The starting design was a 117-residue nanobody (VHH) directed at an NAD(P)-binding domain-containing protein from the Terrabacteria group. All structures and effects described here come from computational prediction, not measurement, and real binding may differ.

Target sequence, possibly one domain of the full protein: MVSLEIQEDQMINVLVLGATGRTGRLIIDELIKQDSVQILAGLRKESDKARLAPLRKAVRSTVIDIEDEGKLQRVLHDHDIDIVVQAIRLREDIPDDALVQLEQRLRQAFPFSKEFRIVTVGGAGALRLENGQRFWETDCFPAMTLPRGAAHAKLRDYLEESSLKDSWTYLIPPPVYRPDGNRTGSYQRHSPTMAEDFFLKKEISYADFALAVADAVVKEWRGTYLISI

Starting binder sequence: QVQLVESGGGLVQAGDSLRLSCAASGRTSGLIDLGWFRQAPGKERERVASIDLVEDDTDYADSVKGRFTISRDNAKRTLYLQMNTLKPEDTAVYYCAAQETLLVEYWGQGTQVTVSS

Here is the predicted structure of the unmutated complex.
Amino acid sequence: MVSLEIQEDQMINVLVLGATGRTGRLIIDELIKQDSVQILAGLRKESDKARLAPLRKAVRSTVIDIEDEGKLQRVLHDHDIDIVVQAIRLREDIPDDALVQLEQRLRQAFPFSKEFRIVTVGGAGALRLENGQRFWETDCFPAMTLPRGAAHAKLRDYLEESSLKDSWTYLIPPPVYRPDGNRTGSYQRHSPTMAEDFFLKKEISYADFALAVADAVVKEWRGTYLISI
Amino acid sequence: QVQLVESGGGLVQAGDSLRLSCAASGRTSGLIDLGWFRQAPGKERERVASIDLVEDDTDYADSVKGRFTISRDNAKRTLYLQMNTLKPEDTAVYYCAAQETLLVEYWGQGTQVTVSS
Repeated sequence: MVSLEIQEDQMINVLVLGATGRTGRLIIDELIKQDSVQILAGLRKESDKARLAPLRKAVRSTVIDIEDEGKLQRVLHDHDIDIVVQAIRLREDIPDDALVQLEQRLRQAFPFSKEFRIVTVGGAGALRLENGQRFWETDCFPAMTLPRGAAHAKLRDYLEESSLKDSWTYLIPPPVYRPDGNRTGSYQRHSPTMAEDFFLKKEISYADFALAVADAVVKEWRGTYLISI
Repeated sequence: QVQLVESGGGLVQAGDSLRLSCAASGRTSGLIDLGWFRQAPGKERERVASIDLVEDDTDYADSVKGRFTISRDNAKRTLYLQMNTLKPEDTAVYYCAAQETLLVEYWGQGTQVTVSS
């Protein structure tokens, strides 16, 4: 049983990247419920601030250029960020190491002595299959999402093969991942394996996945998990 | 199920404009992405332009930025690609695509665009 007195006395500073996206906003709405969490919403441009208006209450925001390590360093330091939630949806024409590069820039931008974690919204393309393929490599993987699928597989491998001392969480939604699905308030957390084919038939709403992401932040989950209803 | 039917392709001269249409029928309420792709002879299919319906955002391949515009008319359930300042390298079969989930995507049959010099 977690002591509520300990949680109320400590503030955790969370930067949300991809904050104006559907997943990012849903994660923020779950995190807002936590008295121990202070949220900074990362914006691509100032005009995106208006997209935060539907949140259940106002949160602080700042414009961030994720390609600019110096700007990242300034934000992480000035706001004493403990946790980055990485919920950026990648666009077309990305190199397959784009997420690894972003991970590396974030880590280098943190002050040397700062203990931090990065919690990432993963992708189903990174799933491992019984036949030795990754899901993004299969013939049935949709062409519309191929670059994002490949990038997520590289990121998952980078995190799992690295010596990053469990300072990361990588959460994988199933292939049926519904933006307009209901919030049921529950989910199942599955451990990663070398044969994750069972997960191809699972589903989850964005709202329930966002709950799992918020839980990963406050309960300090570490490693890879597959999250479904 | 969603069905997609492209139209508006043809033979044009370099520098001309052309507008492609993609008529959508069936149940479209669950779609999360719409897009135009193209495939030139001997080349792999590439994304030209897309609309992220969840984020309400558009994206373009670098080769067409500033020349092509993706848009939609929800009342007509139609996706458009306005192609201006066409070049011979724009010659391809153009496909309309839509996605509901990673396991469910829909494609049209394609429409040929040929740009002569």

Residues are numbered sequentially along each chain, not by an antibody scheme. In the starting model, the binder covered two chemically different surfaces. Its acidic residues D33 in CDR1 and D52 and D57 in CDR2 formed salt bridges within a cluster of target arginines, R44, R89, R91 and R148. In CDR3, binder L102 and L103 lay against a largely nonpolar patch around target F135 and P175. The framework also took part, with binder F37 and W107 resting on target M144 and A143, respectively.

Each variant was compared with the best design so far, called the reference. Initially this was the starting design.

## Variant 1: E55D

Binder E55, in CDR2, lay against target G21 and hydrogen-bonded to the backbone of target R22. The E55D variant was predicted to be a weaker binder than the reference and was set aside.

The complex could not be modelled with confidence, so its contacts are unknown. Aspartate keeps the charge of glutamate but is one methylene shorter, which suggests that reach mattered here.

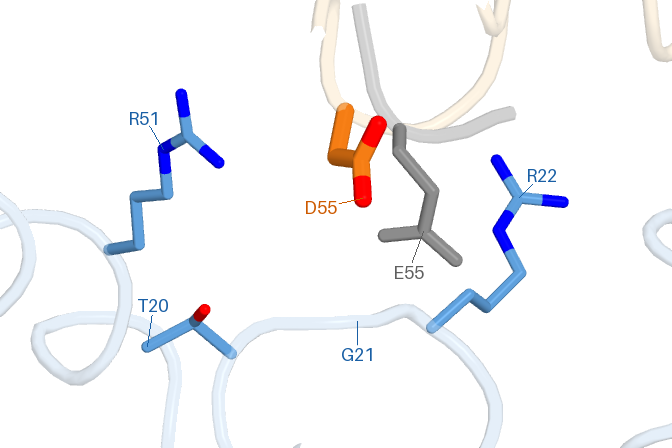
E55D near target T20, G21, R22 and R51, with the old side chain in gray, the new one in orange and target residues in blue. The close-ups each come from a single predicted structure, whose polar contacts are dashed; the text follows the consensus of the predictions, so the two can differ.

## Variant 2: E55Y

The same glutamate, beside target G21 and R22, was next replaced by tyrosine. Here E55Y sharply lowered predicted binding, and the reference stood.

Again no reliable placement emerged. A bulky, neutral ring is probably a poor substitute for a flexible carboxylate that accepts a hydrogen bond from the target backbone.

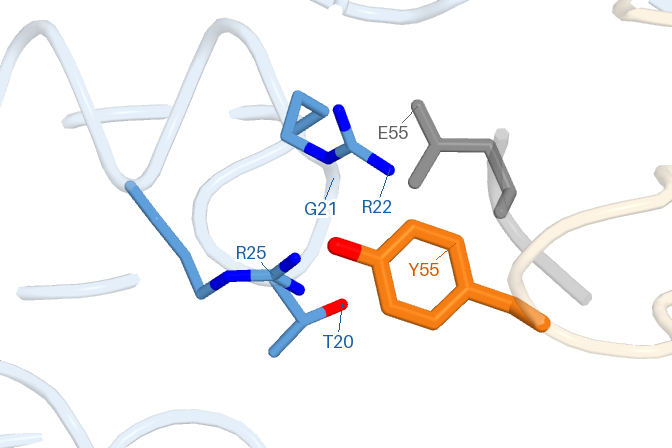
E55Y laid onto the earlier design's pose, with target T20, G21, R22 and R25.

## Variant 3: D59N

Binder D59, in CDR2, hydrogen-bonded to the backbone of target E92. D59N removed its charge while preserving its size. The computed verdict was that binding held about steady, and the mutation was not kept.

The asparagine rested against target R91 instead of making that hydrogen bond. One modest contact may simply have compensated for the other.

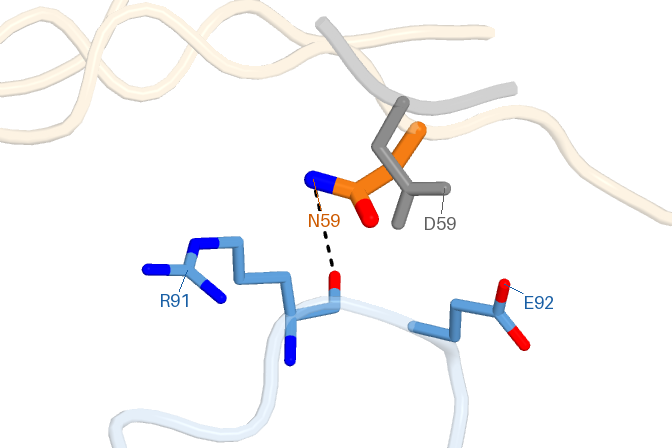
D59N with target R91 and E92.

## Variant 4: A98F

Binder A98, at the base of CDR3, only grazed target M144. After A98F, the predicted affinity for the target was about the same, so alanine was retained.

Despite its size, the phenylalanine also made only marginal contact with target M144, apparently adding little useful surface. Elsewhere, binder V54 gained contact with target Y206, while binder D33 came close to the like-charged target E92.

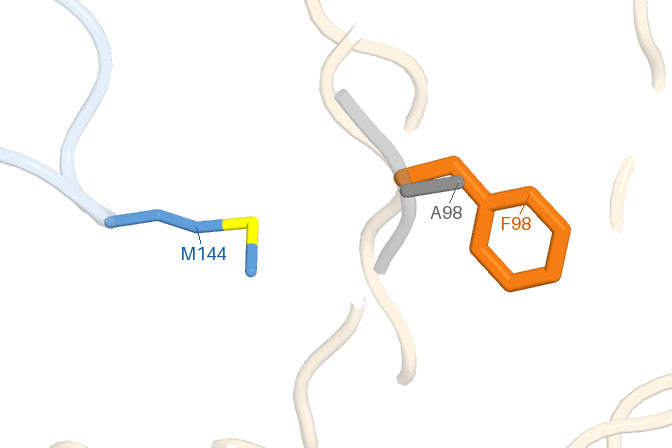
A98F beside target M144.

## Variant 5: E105F

Binder E105, in CDR3, leaned on target P142 and hydrogen-bonded to the backbone of target A143. The E105F variant was modelled as a weaker binder than the reference and was dropped.

Its binding geometry was uncertain. A phenylalanine side chain cannot replace that hydrogen bond, which may account for the decline.

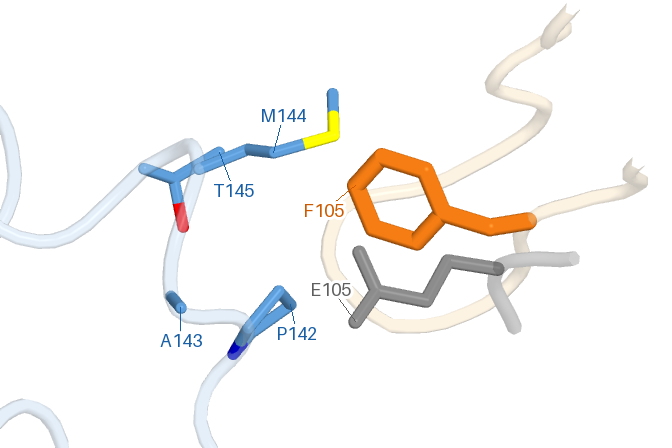
E105F with target P142, A143, M144 and T145.

## Variant 6: D57W

Binder D57, in CDR2, formed salt bridges with target R44 and R91. D57W exchanged this small acid for a large aromatic residue. Here the mutation greatly raised predicted binding, and the variant became the reference.

The tryptophan packed against target R89 and R91. An indole ring can lie along the aliphatic stem of an arginine or attract its guanidinium group, and such contact may have been worth more than the salt bridges. Neighbouring binder residues also adjusted: D52 gained a salt bridge with target R148, V54 met target Y206 and E55 met target R89, although D59 lost its hydrogen bond to target E92.

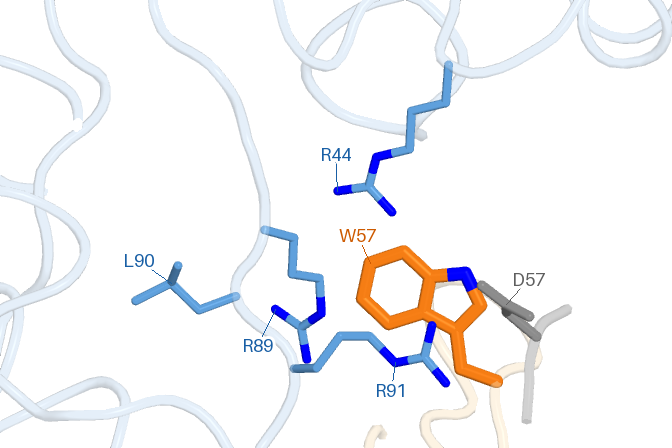
D57W among target R44, R89, L90 and R91.

## Variant 7: E55D

In the reference carrying D57W, binder E55 touched target G21 and R89, hydrogen-bonded to the R22 backbone and formed a salt bridge with target R51. With E55D on this background, predicted binding worsened greatly, and glutamate stayed.

The aspartate kept the contacts with target G21 and R22, but no longer touched R89, and a backbone hydrogen bond replaced the salt bridge to R51. Binder D52 also lost its pairing with target R148. The shorter side chain seemed unable to serve the backbone site and the arginine together.

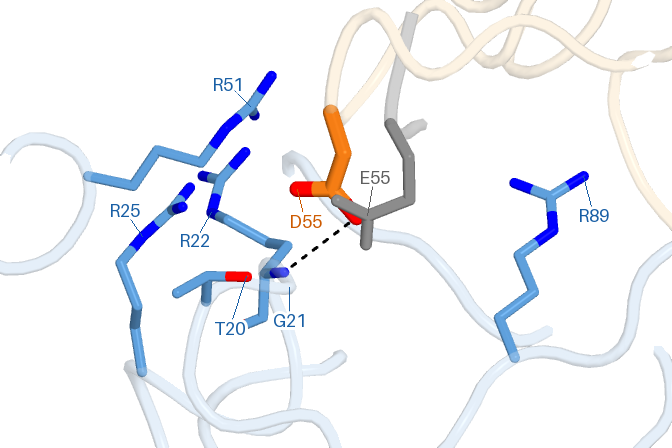
E55D with target T20, G21, R22, R25, R51 and R89.

## Variant 8: T101N

Binder T101, in CDR3, sat against V176 on a target strand. After T101N, the predicted affinity was higher, and D57W+T101N became the reference.

The asparagine still touched target V176, so its own contacts did not explain the gain. Elsewhere, binder Q99 gained a hydrogen bond to target T145 and binder D59 met target E92. Binder D33 lost its salt bridge to target R148, and binder V54 left target R89 and Y206. A small polar residue without threonine's beta branch may have let CDR3 settle more favorably.

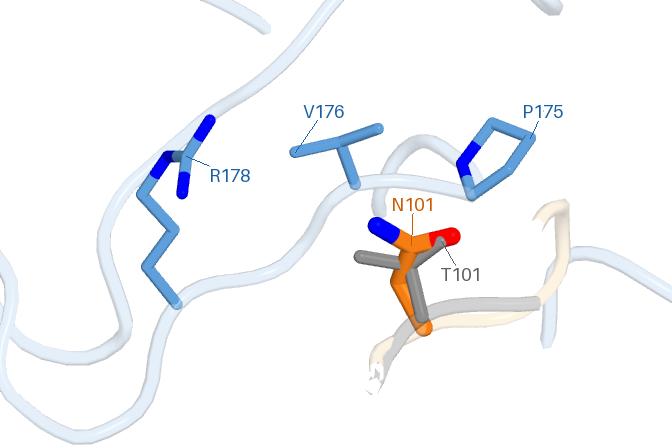
T101N beside target P175, V176 and R178.

## Variant 9: E55D

In D57W+T101N, binder E55 lay against target G21 and R22, keeping its backbone hydrogen bond and its salt bridge to target R51. The E55D variant of this design was predicted to bind more weakly than the reference and was not carried forward.

The aspartate was left with only a backbone hydrogen bond to target R51. Binder W57 shifted from target R89 toward R44, and binder T58 and D59 lost polar contacts with target R91. Shortening residue 55 appeared to disturb much of CDR2.

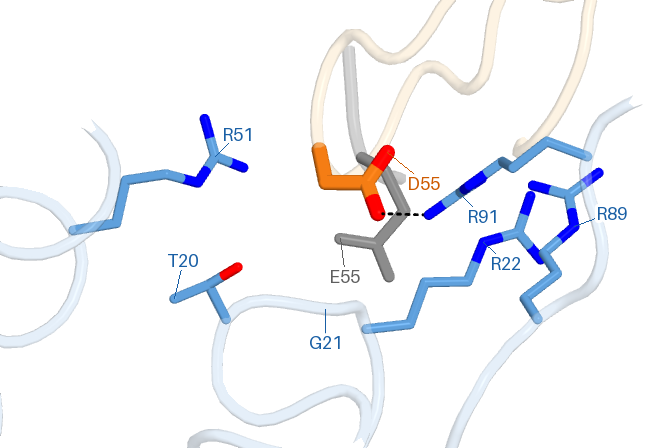
E55D with target T20, G21, R22, R51, R89 and R91.

## Variant 10: N101F

Binder N101 rested on the nonpolar target V176, and N101F put an aromatic ring in its place. Here the mutation lowered computed binding by a large margin, leaving the reference unchanged.

The ring touched target V176 but found no new partner. Distant contacts were lost, including binder F37 with target A143, binder V54 with target P179 and the salt bridge from binder E55 to target R51. Accommodating the ring may have displaced the binder as a whole.

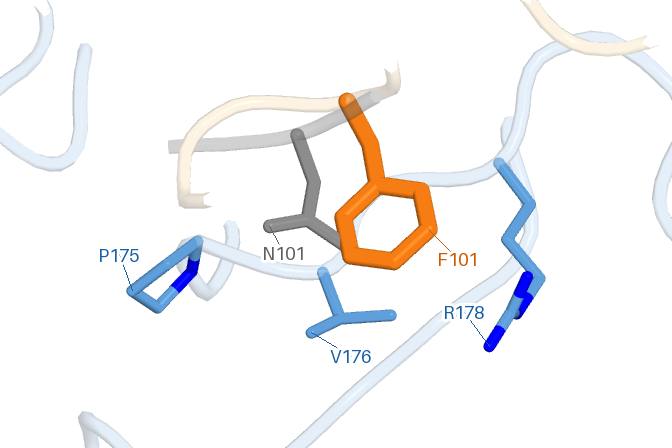
N101F beside target P175, V176 and R178.

## Variant 11: N101E

N101E replaced the same asparagine, next to target V176, with a longer, charged residue. The predicted verdict was much worse binding, and asparagine remained.

No dependable structure was obtained. Placing a carboxylate against a nonpolar surface can be costly, and the substitutions at this position together suggest a preference for a small, neutral side chain.

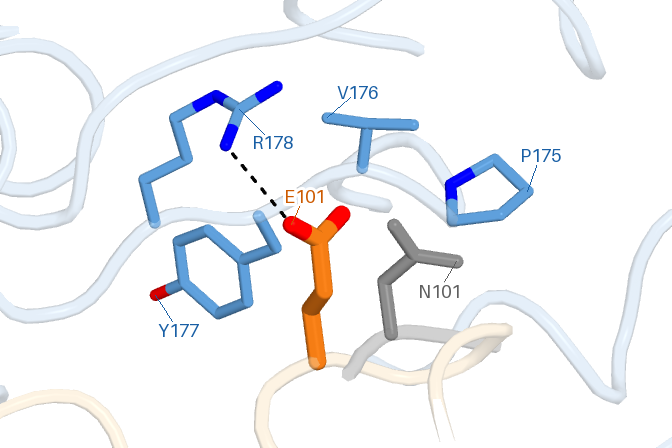
N101E with target P175, V176, Y177 and R178.

## Variant 12: L103V

Binder L103, in CDR3, nestled against target F135 and P175. After L103V, the expected affinity was far lower, and leucine was kept.

The valine lost target F135 and only brushed P175 and V176. Although also hydrophobic, it was probably too short to fill the space.

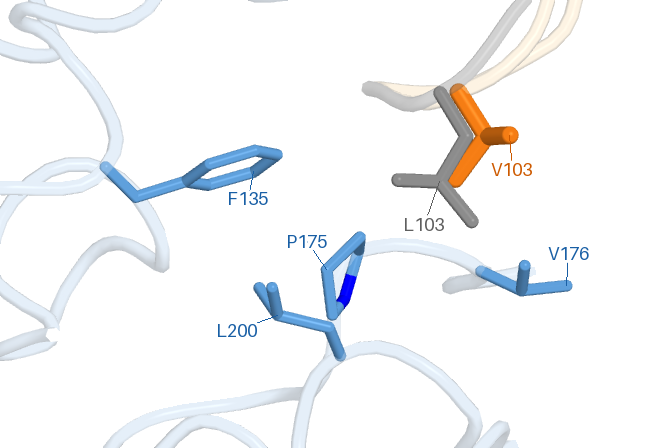
L103V with target F135, P175, V176 and L200.

## Variant 13: Q99F

Binder Q99, in CDR3, contacted target P142 and hydrogen-bonded to target T145. The Q99F variant was predicted to be a far weaker binder than the reference and was discarded.

It could not be placed reliably on the target. Loss of the hydrogen-bonding amide and crowding by the rigid ring are both plausible causes.

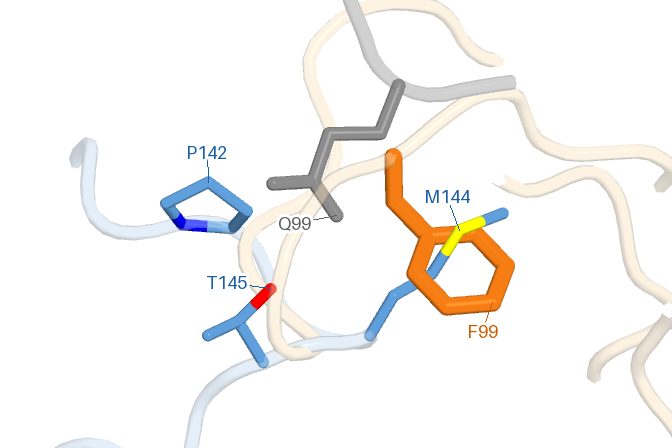
Q99F laid onto the earlier design's pose, with target P142, M144 and T145.

## Variant 14: E105D

In the reference, binder E105 touched target P142 and hydrogen-bonded to the backbone of both A143 and M144. Here E105D lowered modelled binding, so the reference stood.

The aspartate scarcely reached target P142 and A143 and made neither hydrogen bond. Binder Q99 also lost its bond to target T145. Taken with E105F, this suggests that the site needed a hydrogen-bond acceptor on a sufficiently long side chain.

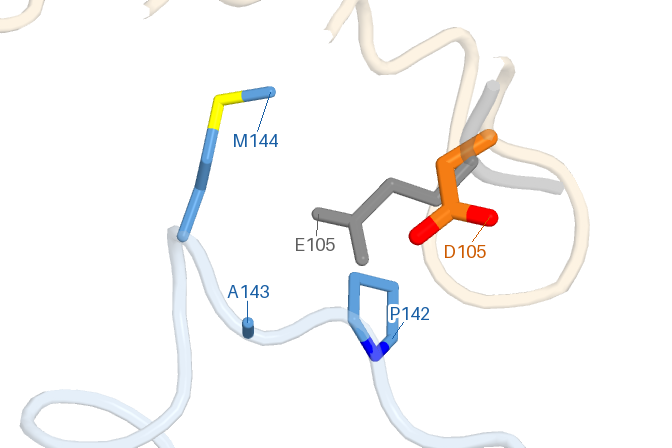
E105D beside target P142, A143 and M144.

## Variant 15: E55Q

Binder E55 linked the target backbone around G21 and R22 with target R51. E55Q preserved its length but removed its charge. Predicted binding worsened greatly, and the mutation was not adopted.

The glutamine still touched target G21 and bonded to the R22 backbone, but the salt bridge to R51 gave way to a backbone hydrogen bond. Alongside E55D and E55Y, this implies that both charge and length mattered.

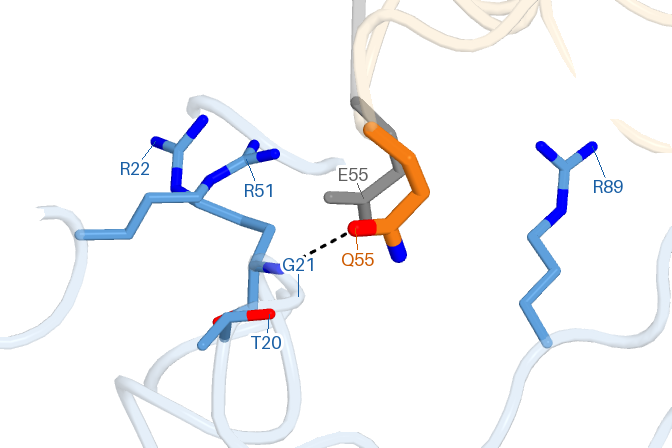
E55Q with target T20, G21, R22, R51 and R89.

## Variant 16: L102F

Binder L102, in CDR3, was enclosed by target A124, F135, F141, P142, T145 and P175, and its backbone hydrogen-bonded to that of P175. After L102F, the computed affinity was far lower, and leucine stayed.

The phenylalanine kept the backbone bond but lost contact with target F135 and F141. Binder Q99 lost its bond to target T145, and binder W107 left target A143. The pocket probably suited a branched aliphatic side chain better than a larger, flat ring.

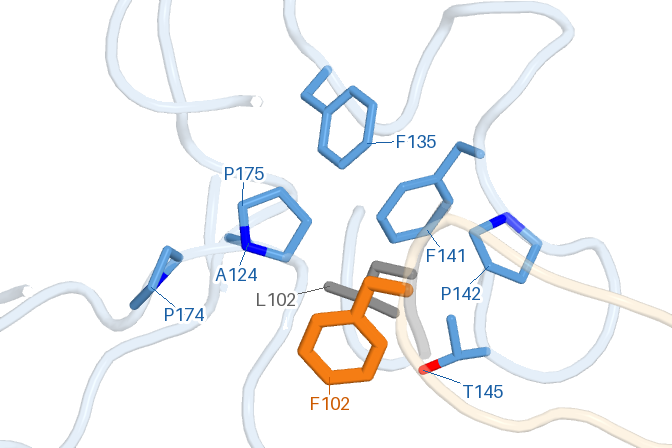
L102F among target A124, F135, F141, P142, T145, P174 and P175.

## Variant 17: D33N

Binder D33, in CDR1, formed a salt bridge with target R89 and lay against target M144. The D33N variant was predicted to be a stronger binder than the reference and replaced it.

The asparagine kept contact with target M144 but gave up the salt bridge. Binder V54 gained a backbone hydrogen bond to target R22 and packing against target R89 and Y206. Because binder D33 had approached target E92 in some earlier variants, removing its charge may have eased repulsion, though the contacts do not establish this.

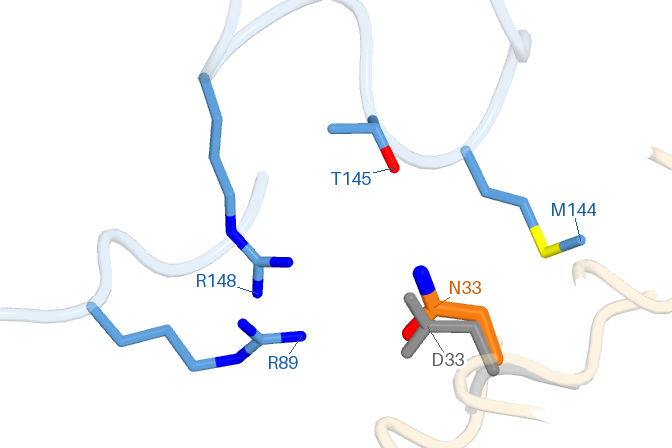
D33N with target R89, M144, T145 and R148.

## The resulting design

The best design overall was D33N+D57W+T101N. It was predicted to bind far better than the starting design, and its interface was modelled with confidence.

Final binder sequence: QVQLVESGGGLVQAGDSLRLSCAASGRTSGLINLGWFRQAPGKERERVASIDLVEDWTDYADSVKGRFTISRDNAKRTLYLQMNTLKPEDTAVYYCAAQENLLVEYWGQGTQVTVSS

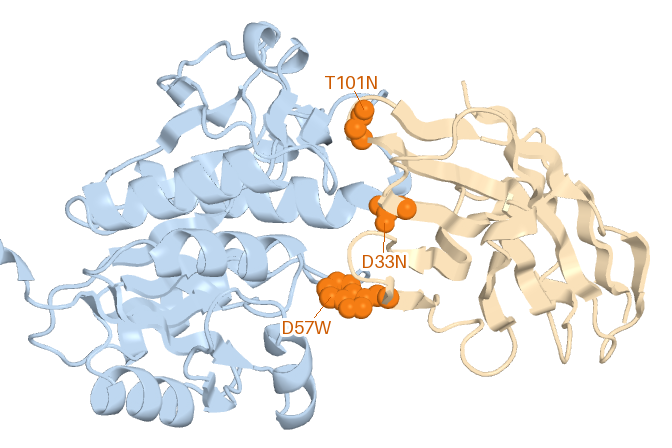
The whole final complex, with the target in pale blue, the binder in pale orange and the side chains that differ from the start as orange spheres.

## What the target wants from a binder

At the target's nonpolar patch around F135 and P175, the predictions favor leucines at binder positions 102 and 103. Around them, they favor polar side chains of particular lengths: asparagine at 101 against target V176, glutamine at 99 reaching target T145, and glutamate at 105 reaching the backbone of target A143 and M144.

At the arginine-rich surface, the predictions favor selective use of negative charge. Binder position 55 did best as glutamate, spanning the target R22 backbone and R51, and binder D52 and D59 formed salt bridges in the final model. Yet binder position 57 did far better as a tryptophan against target R89 and R91, and position 33 did better as a neutral amide.

The predictions argue against shortening binder residues 55, 103 or 105, neutralizing 55, or putting an acid at 101. They also disfavor the aromatic replacements tried at 55, 99, 101, 102 and 105. An added ring improved predicted binding only at position 57, where it could lie against the target's arginines.